Mutating a minibinder against an Aliarcobacter L,D-transpeptidase family protein

The binder covered a mixed surface of the target, an L,D-transpeptidase family protein from Aliarcobacter. Loops near both ends of the target chain lay beside strand segments and a helical patch, presenting aromatic rings, charged side chains and backbone groups.

Target sequence: MEKYLENKNVDYGFYETKEYVIVAQKNNKEMSVFAKNGDDFKKISKDNMIIGEKAGDKYLEGDKKTPEGSYDLVQKRTGLDQFYGPLALVTSYPNNFDQSLNKKGHGIWIHGMPLNGDRENYTQGCLALNNEKLKELEKNIDYKKTVLITSGDEFKKAKKKI

Starting binder, 89 residues: METKVEKEIRRLLRKLLKEIAKEYGVEIKEPKFDIRVPEFVSGKARLVNVYFPELNVSYHGILKRGNEEEAEKFLRVIAEDVVKKYKRR

The two are predicted to dock like this:
Amino acid sequence: MEKYLENKNVDYGFYETKEYVIVAQKNNKEMSVFAKNGDDFKKISKDNMIIGEKAGDKYLEGDKKTPEGSYDLVQKRTGLDQFYGPLALVTSYPNNFDQSLNKKGHGIWIHGMPLNGDRENYTQGCLALNNEKLKELEKNIDYKKTVLITSGDEFKKAKKKI
Amino acid sequence: METKVEKEIRRLLRKLLKEIAKEYGVEIKEPKFDIRVPEFVSGKARLVNVYFPELNVSYHGILKRGNEEEAEKFLRVIAEDVVKKYKRR
């Protein structure tokens, strides 16, 4: 029973209002993008990312942690300081659910790498991608129909069994 | 077929919707919503998505397994937003 149920519902469960799912796995620093394909989601990319310096879920302003949860992308920004690369997608952290848990902080984005020079292999909490991969991501999704999942644990699409 | 977890979420969300609708003076006759709670391999957390077709809105969150207080807070946030949306219709 449990193993059958474990494999039965492998989709991320976003259907009518969402067409894309981004899974940011903090444990291996990978960002995978899935696009809706009928009743399922198909992986369309997987890229390395850098994340907040400190492990664990974010609760405090300035704790250098990347939040863990399920978020919308609420704004695209361009014309940023060169440190952030070509664009940013602003997450909904802290959303209403986070606030009900008394989580603090702001300014958690998906963004790029410096256009001039290098950076640390960690952020203050944002999720950073290679600039060409970030541009491809933005082209390949509609951020208004996208859910970002960030997790300290592995999230897998279980294989459908017949 | 709804799992045990999905049935529990449905029961609580219906209760919260009724309570909060009454508080706001809003009548919602038999609110319709879909619950999807996919299994995750980690076993530590659950993705919960709730869709309201009459409003065409979804609510989503990651809930730690076995944390009933967190689950109730999530569902209360949903119920409040939903009732407010029905009030504005």
């Amino acid at each position: 029973m449990e193993k059958y149920l474990e494999n039965k519902n492998v989709d991320y469960g976003f259907y009518e209002t969402k067409e894309y799912v981004i899974v940011a796995q903090k444990n291996n620093k990978e960002m995978s993008v899935f696009a809706k394909n009928g009743d399922d989601f198909k992986k369309i990319s997987k890229d390395n990312m850098i994340i907040g310096e400190k492990a664990g879920d974010k609760y405090l302003e300035g704790d250098k942690k990347t939040p863990e949860g399920s978020y919308d992308l609420v704004q695209k920004r361009t014309g940023l300081d060169q440190f952030y690369g070509p664009l940013a997608l602003v997450t909904s952290y802290p959303n209403n659910f986070d606030q009900s848990l008394n989580k603090k902080g702001h300014g958690i984005w998906i963004h790029g790498m410096p256009l001039n020079g290098d950076r640390e292999n960690y952020t203050q909490g944002c999720l950073a991608l290679n600039n060409e991969k970030l541009k491809e991501l933005e082209k390949n999704i509609d951020y208004k129909k996208t859910v970002l999942i960030t997790s300290g644990d592995e999230f897998k699409k279980a294989k459908k069994k017949i | 077929m709804e799992t045990k977890v999905e049935k529990e979420i449905r029961r609580l969300l219906r209760k919260l919707l009724k309570e909060i609708a009454k508080e706001y003076g809003v009548e919602i006759k038999e609110p319709k919503f879909d619950i999807r709670v996919p299994e995750f391999v980690s076993g530590k957390a659950r993705l919960v998505n709730v869709y309201f077709p009459e409003l065409n809105v979804s609510y989503h969150g990651i809930l730690k397994r076995g944390n009933e207080e967190e689950a109730e807070k999530f569902l209360r946030v949903i119920a409040e937003d939903v009732v407010k949306k029905y009030k504005r219709r």

All structures and binding effects here were computed, and would need experiments to confirm them. Each step mutated the working design, the best binder up to that point. Mutated residues always belong to the binder, and the residues they touch belong to the target.

Step 1 combined F40L, H60D, L63F and F74I. Loop residue F40 had rested on target F155, H60 in strand 3 had hydrogen-bonded to S70 and D72, and L63 and F74 had both touched F97. Predicted affinity was lower, and the mutations were dropped. The binder shifted, L40 moved to M1, Y4 and L5, and D60 made only a backbone hydrogen bond to N95. Losing the histidine's bonds may have contributed.

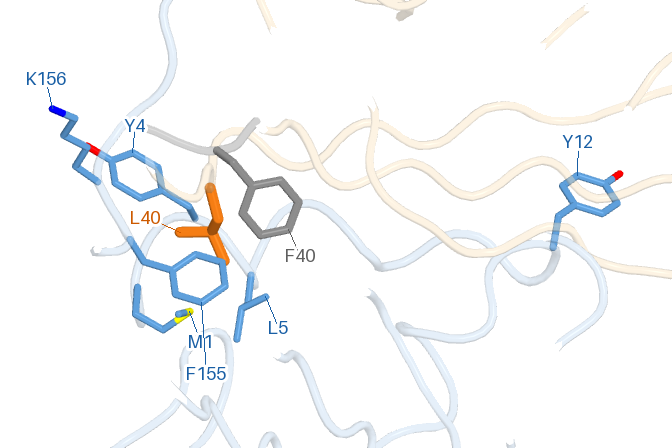
F40L near target M1, Y4, L5 and F155, with the old side chain gray, the new one orange and target residues blue. Here and below, any dashes link polar atoms that lie close in one sampled model; some don't hold up in repeat predictions, and the text doesn't count them.

Step 2 introduced E39F, V41L, K44W and I62A. In the binder's loop, E39 had no steady partner, V41 grazed K156 and K44 formed a salt bridge with D153, while I62 in strand 3 lay against G69, S70 and F155. The calculation strongly disfavored the set. F39 and L41 gained backbone hydrogen bonds, but tryptophan gave up the salt bridge and alanine reached only G69, losses that perhaps outweighed the gains.

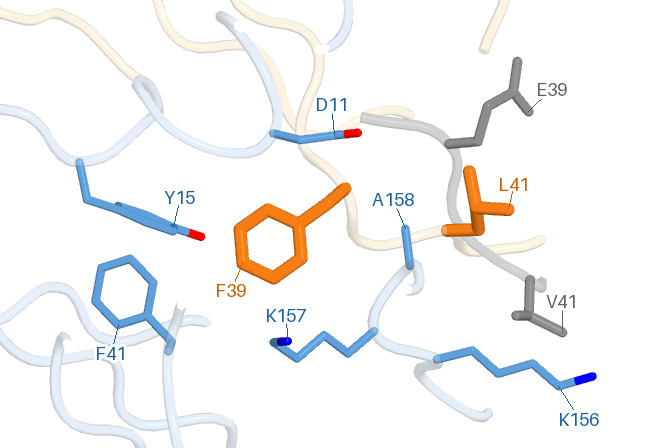
E39F and V41L near target D11, K156, K157 and A158, with the old binder laid onto the new pose.

Step 3 tried V37L, E39I, F40I and L47F. Neither V37 nor E39 had a lasting contact, F40 touched F155, and L47 in strand 2 lay on Y12 and F14. This variant underperformed badly in silico. I39 and I40 found hydrophobic partners and F47 moved to G69, I149 and F155, but binder K44 lost its salt bridge. The extra packing apparently did not make up for the rearrangement.

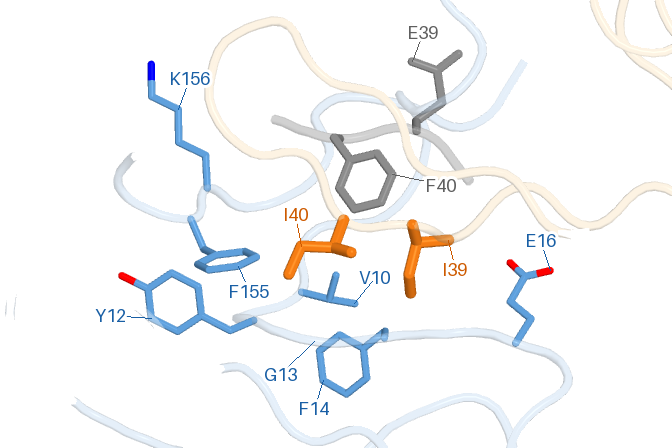
E39I and F40I near target V10, Y12, F14 and F155, with the old binder laid onto the new pose.

Step 4 made the single mutation E39Y, at the loop position without a steady partner. Predicted affinity fell, so the starting binder remained the working design. The tyrosine lay on Y12 and its backbone bonded to A158, contacts that do not explain the decline.

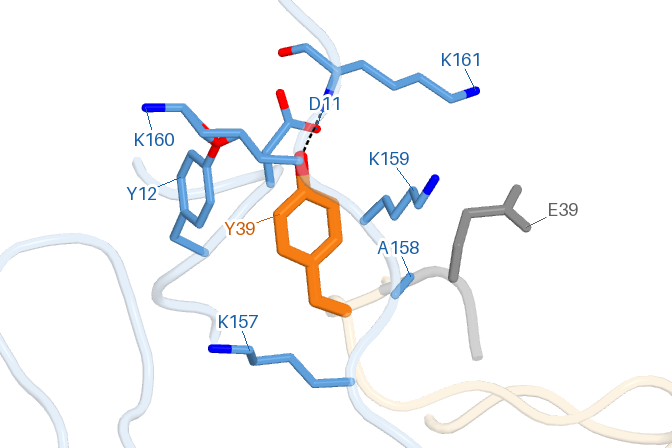
E39Y near target Y12 and A158, with the old binder laid onto the new pose.

Step 5 tested R36V in strand 1, where the arginine had leaned on target Y15. The mutation was favored by the calculation and entered the working design. Valine packed against V10, D11 and F14, and in the shifted pose binder H60 and G61 made backbone hydrogen bonds to S70. The benefit may have come as much from this reseating of strand 3 as from the valine's own contacts.

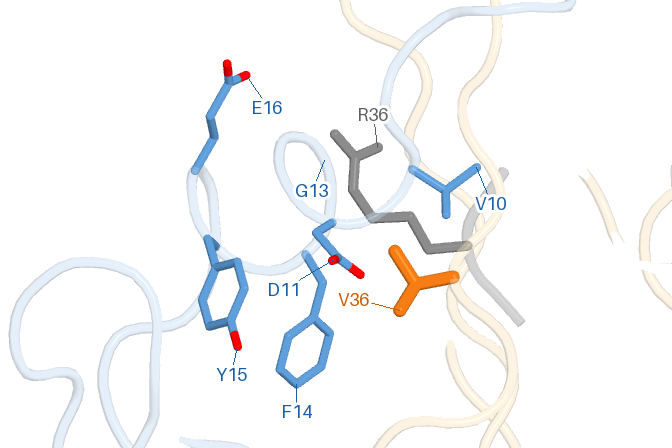
R36V among target V10, D11, F14 and Y15.

Step 6 brought in D34E and S58E, and V36R restored the arginine. D34 had touched K8, V36 had sat on V10, D11 and F14, and S58 in strand 3 had hydrogen-bonded to T17. The combination outperformed the working design in silico and replaced it. E58 lay along Y15, E16 and T17, keeping the T17 bond and adding bonds to the backbone of E16 and T17. Carboxylates are good acceptors for backbone NH groups, making this a plausible source of the gain, though it was not isolated. R36 still touched F14, while E34 sat near the like-charged E16.

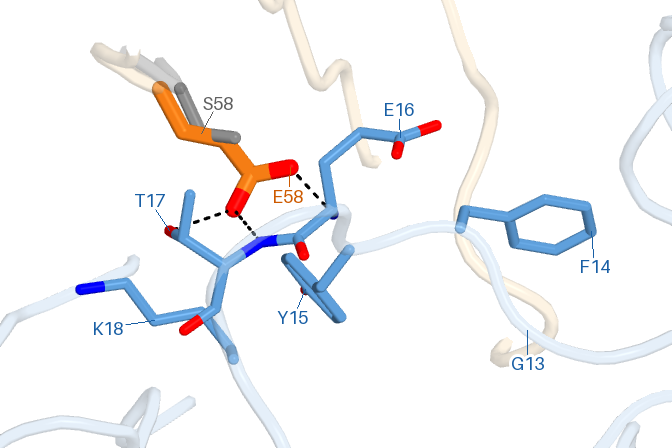
S58E beside target Y15, E16 and T17.

Step 7 combined E6L, G61P, I62V and F74N. E6 in helix 1 had no stable contact, G61 brushed S70, I62 covered G69 and S70, and F74 in helix 2 rested on F97. Predicted affinity was much lower. V62 only grazed the target, and binder Y51 left E16 and T17. Proline lacks a backbone NH and may have distorted strand 3, while asparagine offered F97 a poorer hydrophobic partner.

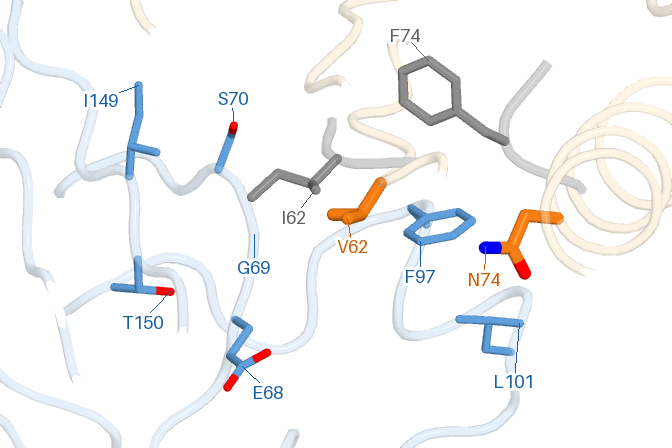
I62V and F74N near target E68, G69, S70 and F97.

Step 8 applied R36K, V41A, E58K and F74E. R36 had touched F14, V41 had paired its backbone with K156, E58 had gripped Y15 through T17, and F74 had met F97. The result was heavily disfavored by the calculation. K36 and A41 kept those contacts, but K58 turned to a salt bridge with D72 and E74 barely reached L101. Giving up both the backbone grip and the aromatic contact probably cost more than the salt bridge returned.

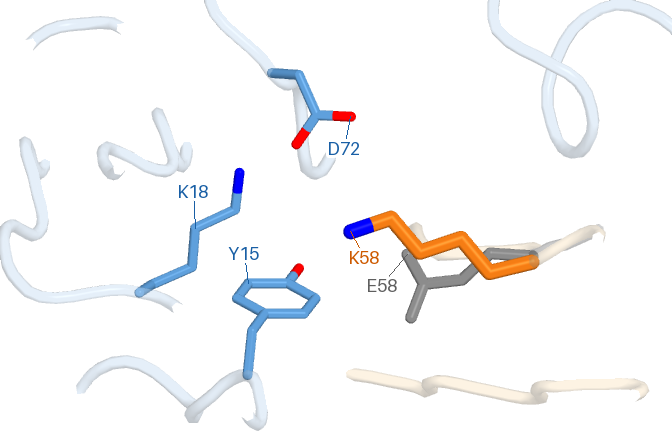
E58K with target Y15, K18 and D72, with the old binder laid onto the new pose.

Step 9 changed one residue, H60M. The histidine had packed against Y15, S70, Y71 and V147 and hydrogen-bonded to S70 and D72. The mutant underperformed by a wide margin in silico. It adopted a different pose, with methionine touching only S70, which suggested that a hydrogen-bonding side chain here helped hold the binder in place.

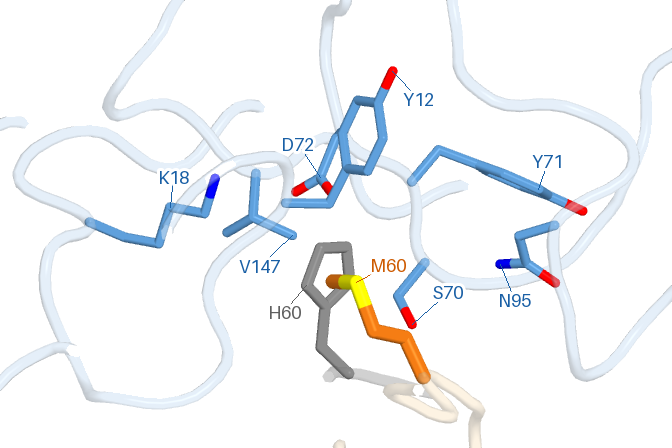
H60M near target S70, Y71, D72 and V147.

Step 10 shortened a loop side chain with E39D, where the glutamate had only skimmed Y4, K156 and A158. Predicted affinity was essentially unchanged, and E39 stayed. Aspartate touched Y12 and G13 and bonded through its backbone to A158, but nearness to the target's negative D40 may have offset this.

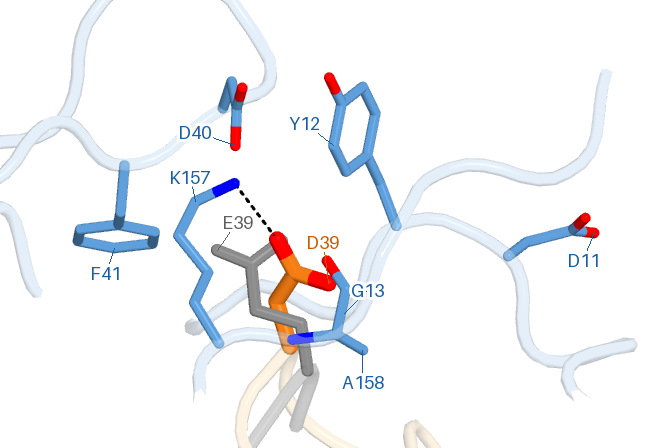
E39D near target Y12, G13, D40 and A158.

Step 11 grouped E39H, F40Y, E58Q and F74L. E39 had been marginal, F40 now lay on V23, E58 held the Y15 to T17 stretch, and F74 contacted F97. The calculation came out strongly against this variant. It yielded no reliable binding arrangement, so the loss could not be traced to particular contacts.

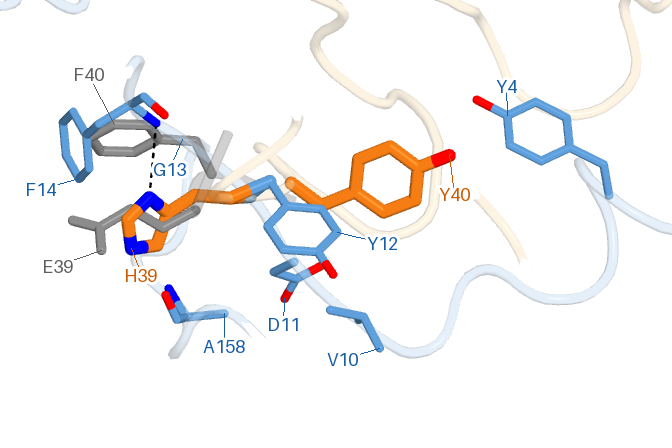
F40Y and E39H with target Y4, V10, Y12 and F14.

Step 12 made S42L, E58N and V77T. Loop residue S42 had grazed D153 and E154, E58 had bonded to E16 and T17, and V77 in helix 2 had packed on N96. Predicted affinity dropped sharply. L42 found I149, S151 and F155, but T77 loosened from N96 and N58 kept just the bond to T17. The shorter, neutral asparagine seemed unable to reproduce the glutamate's hold on the backbone.

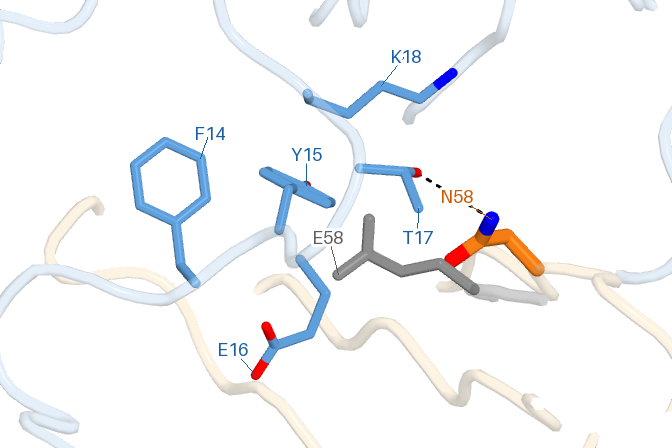
E58N beside target Y15, E16 and T17.

Step 13 combined F40L, V41K, N49I and H60S. F40 had touched V23, the V41 backbone had paired with K156, N49 in strand 2 had bonded to the F14 backbone, and H60 had bonded to S70 and D72. Predicted affinity was higher, and all four were carried forward. L40 packed on D153 and F155, K41 made a salt bridge and a backbone bond with E154, and I49 covered G13 and Y15. Unlike aspartate or methionine, S60 kept a side-chain bond to S70, and it added one to Y15. Binder E39 now paired its backbone with K156 and S42 bonded to D153, although K44 lost its salt bridge. A better-aligned loop may have helped, but no mutation could be credited alone.

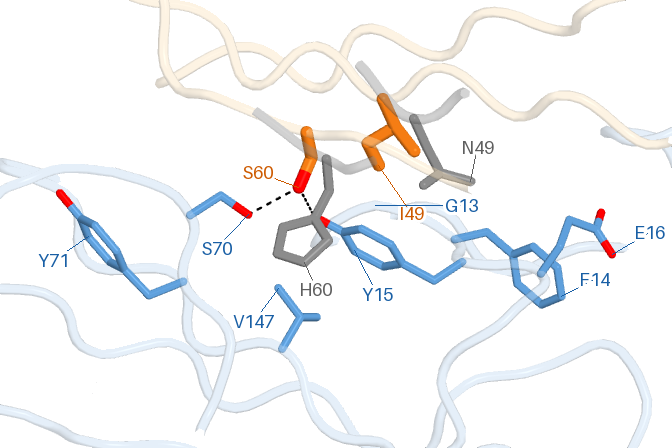
H60S and N49I near target G13, F14, Y15 and S70.

Step 14 tried E34M, E39F and Y51F. E34 had touched Y4, E39 had lain against K156, and Y51 in strand 2 had covered E16 and T17. The variant performed about equally in silico and was not adopted. M34 moved to E16, F39 retained the backbone bond to K156, and F51 packed as before, suggesting that the tyrosine hydroxyl mattered little.

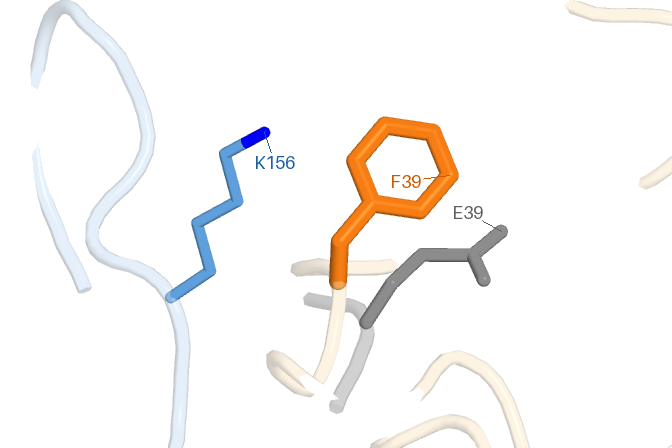
E39F beside target K156.

Step 15 tested G61N, at the strand 3 glycine that lightly touched S70. The calculation neither favored nor disfavored it, and glycine was retained. Asparagine bonded to the S70 backbone and reached F97, but binder I62 left S151 and K73 left S100, probably an even trade.

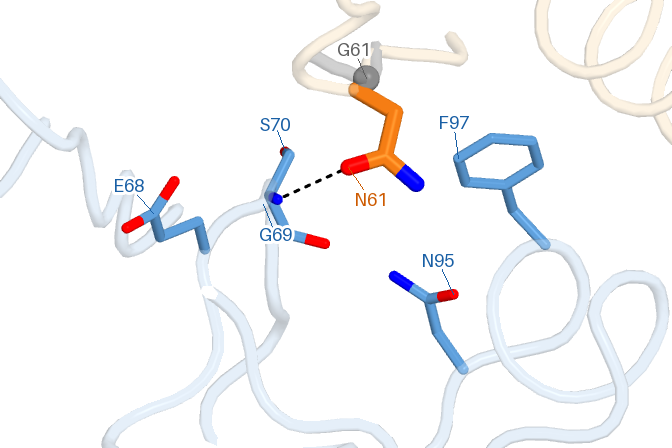
G61N near target S70 and F97.

The best design was the one from step 13, carrying D34E, F40L, V41K, N49I, S58E and H60S. Its predicted affinity was far higher than the starting binder's, and its interface was modelled with confidence.

Final binder: METKVEKEIRRLLRKLLKEIAKEYGVEIKEPKFEIRVPELKSGKARLVIVYFPELNVEYSGILKRGNEEEAEKFLRVIAEDVVKKYKRR

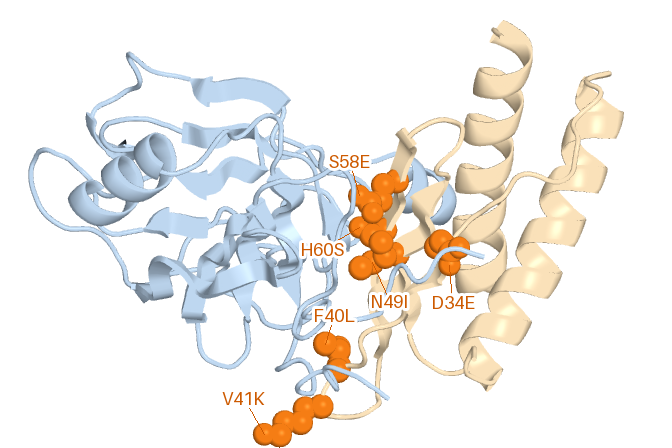
The final complex, with the target pale blue, the binder pale orange and side chains that differ from the start as orange spheres.

The predictions favored a binder that met the target's Y15 to T17 stretch with glutamate at 58, an aromatic ring at 51 and isoleucine at 49. At 60 they favored a side chain able to hydrogen-bond to target S70, either histidine or serine. Along target D153 to K156, the preferred loop combined backbone pairing with leucine at 40, lysine at 41 and serine at 42. Hydrophobic binder residues completed the interface, with L47 on F155, I62 on G69 and S151, L63 and F74 on F97, and V77 on N96.

The calculations argued against methionine at 60 and found no advantage in replacing E39. Variants that replaced E58 or F74, shrank I62 or put proline at 61 were also disfavored, though always alongside other mutations. New contacts often brought no predicted gain when established ones were lost.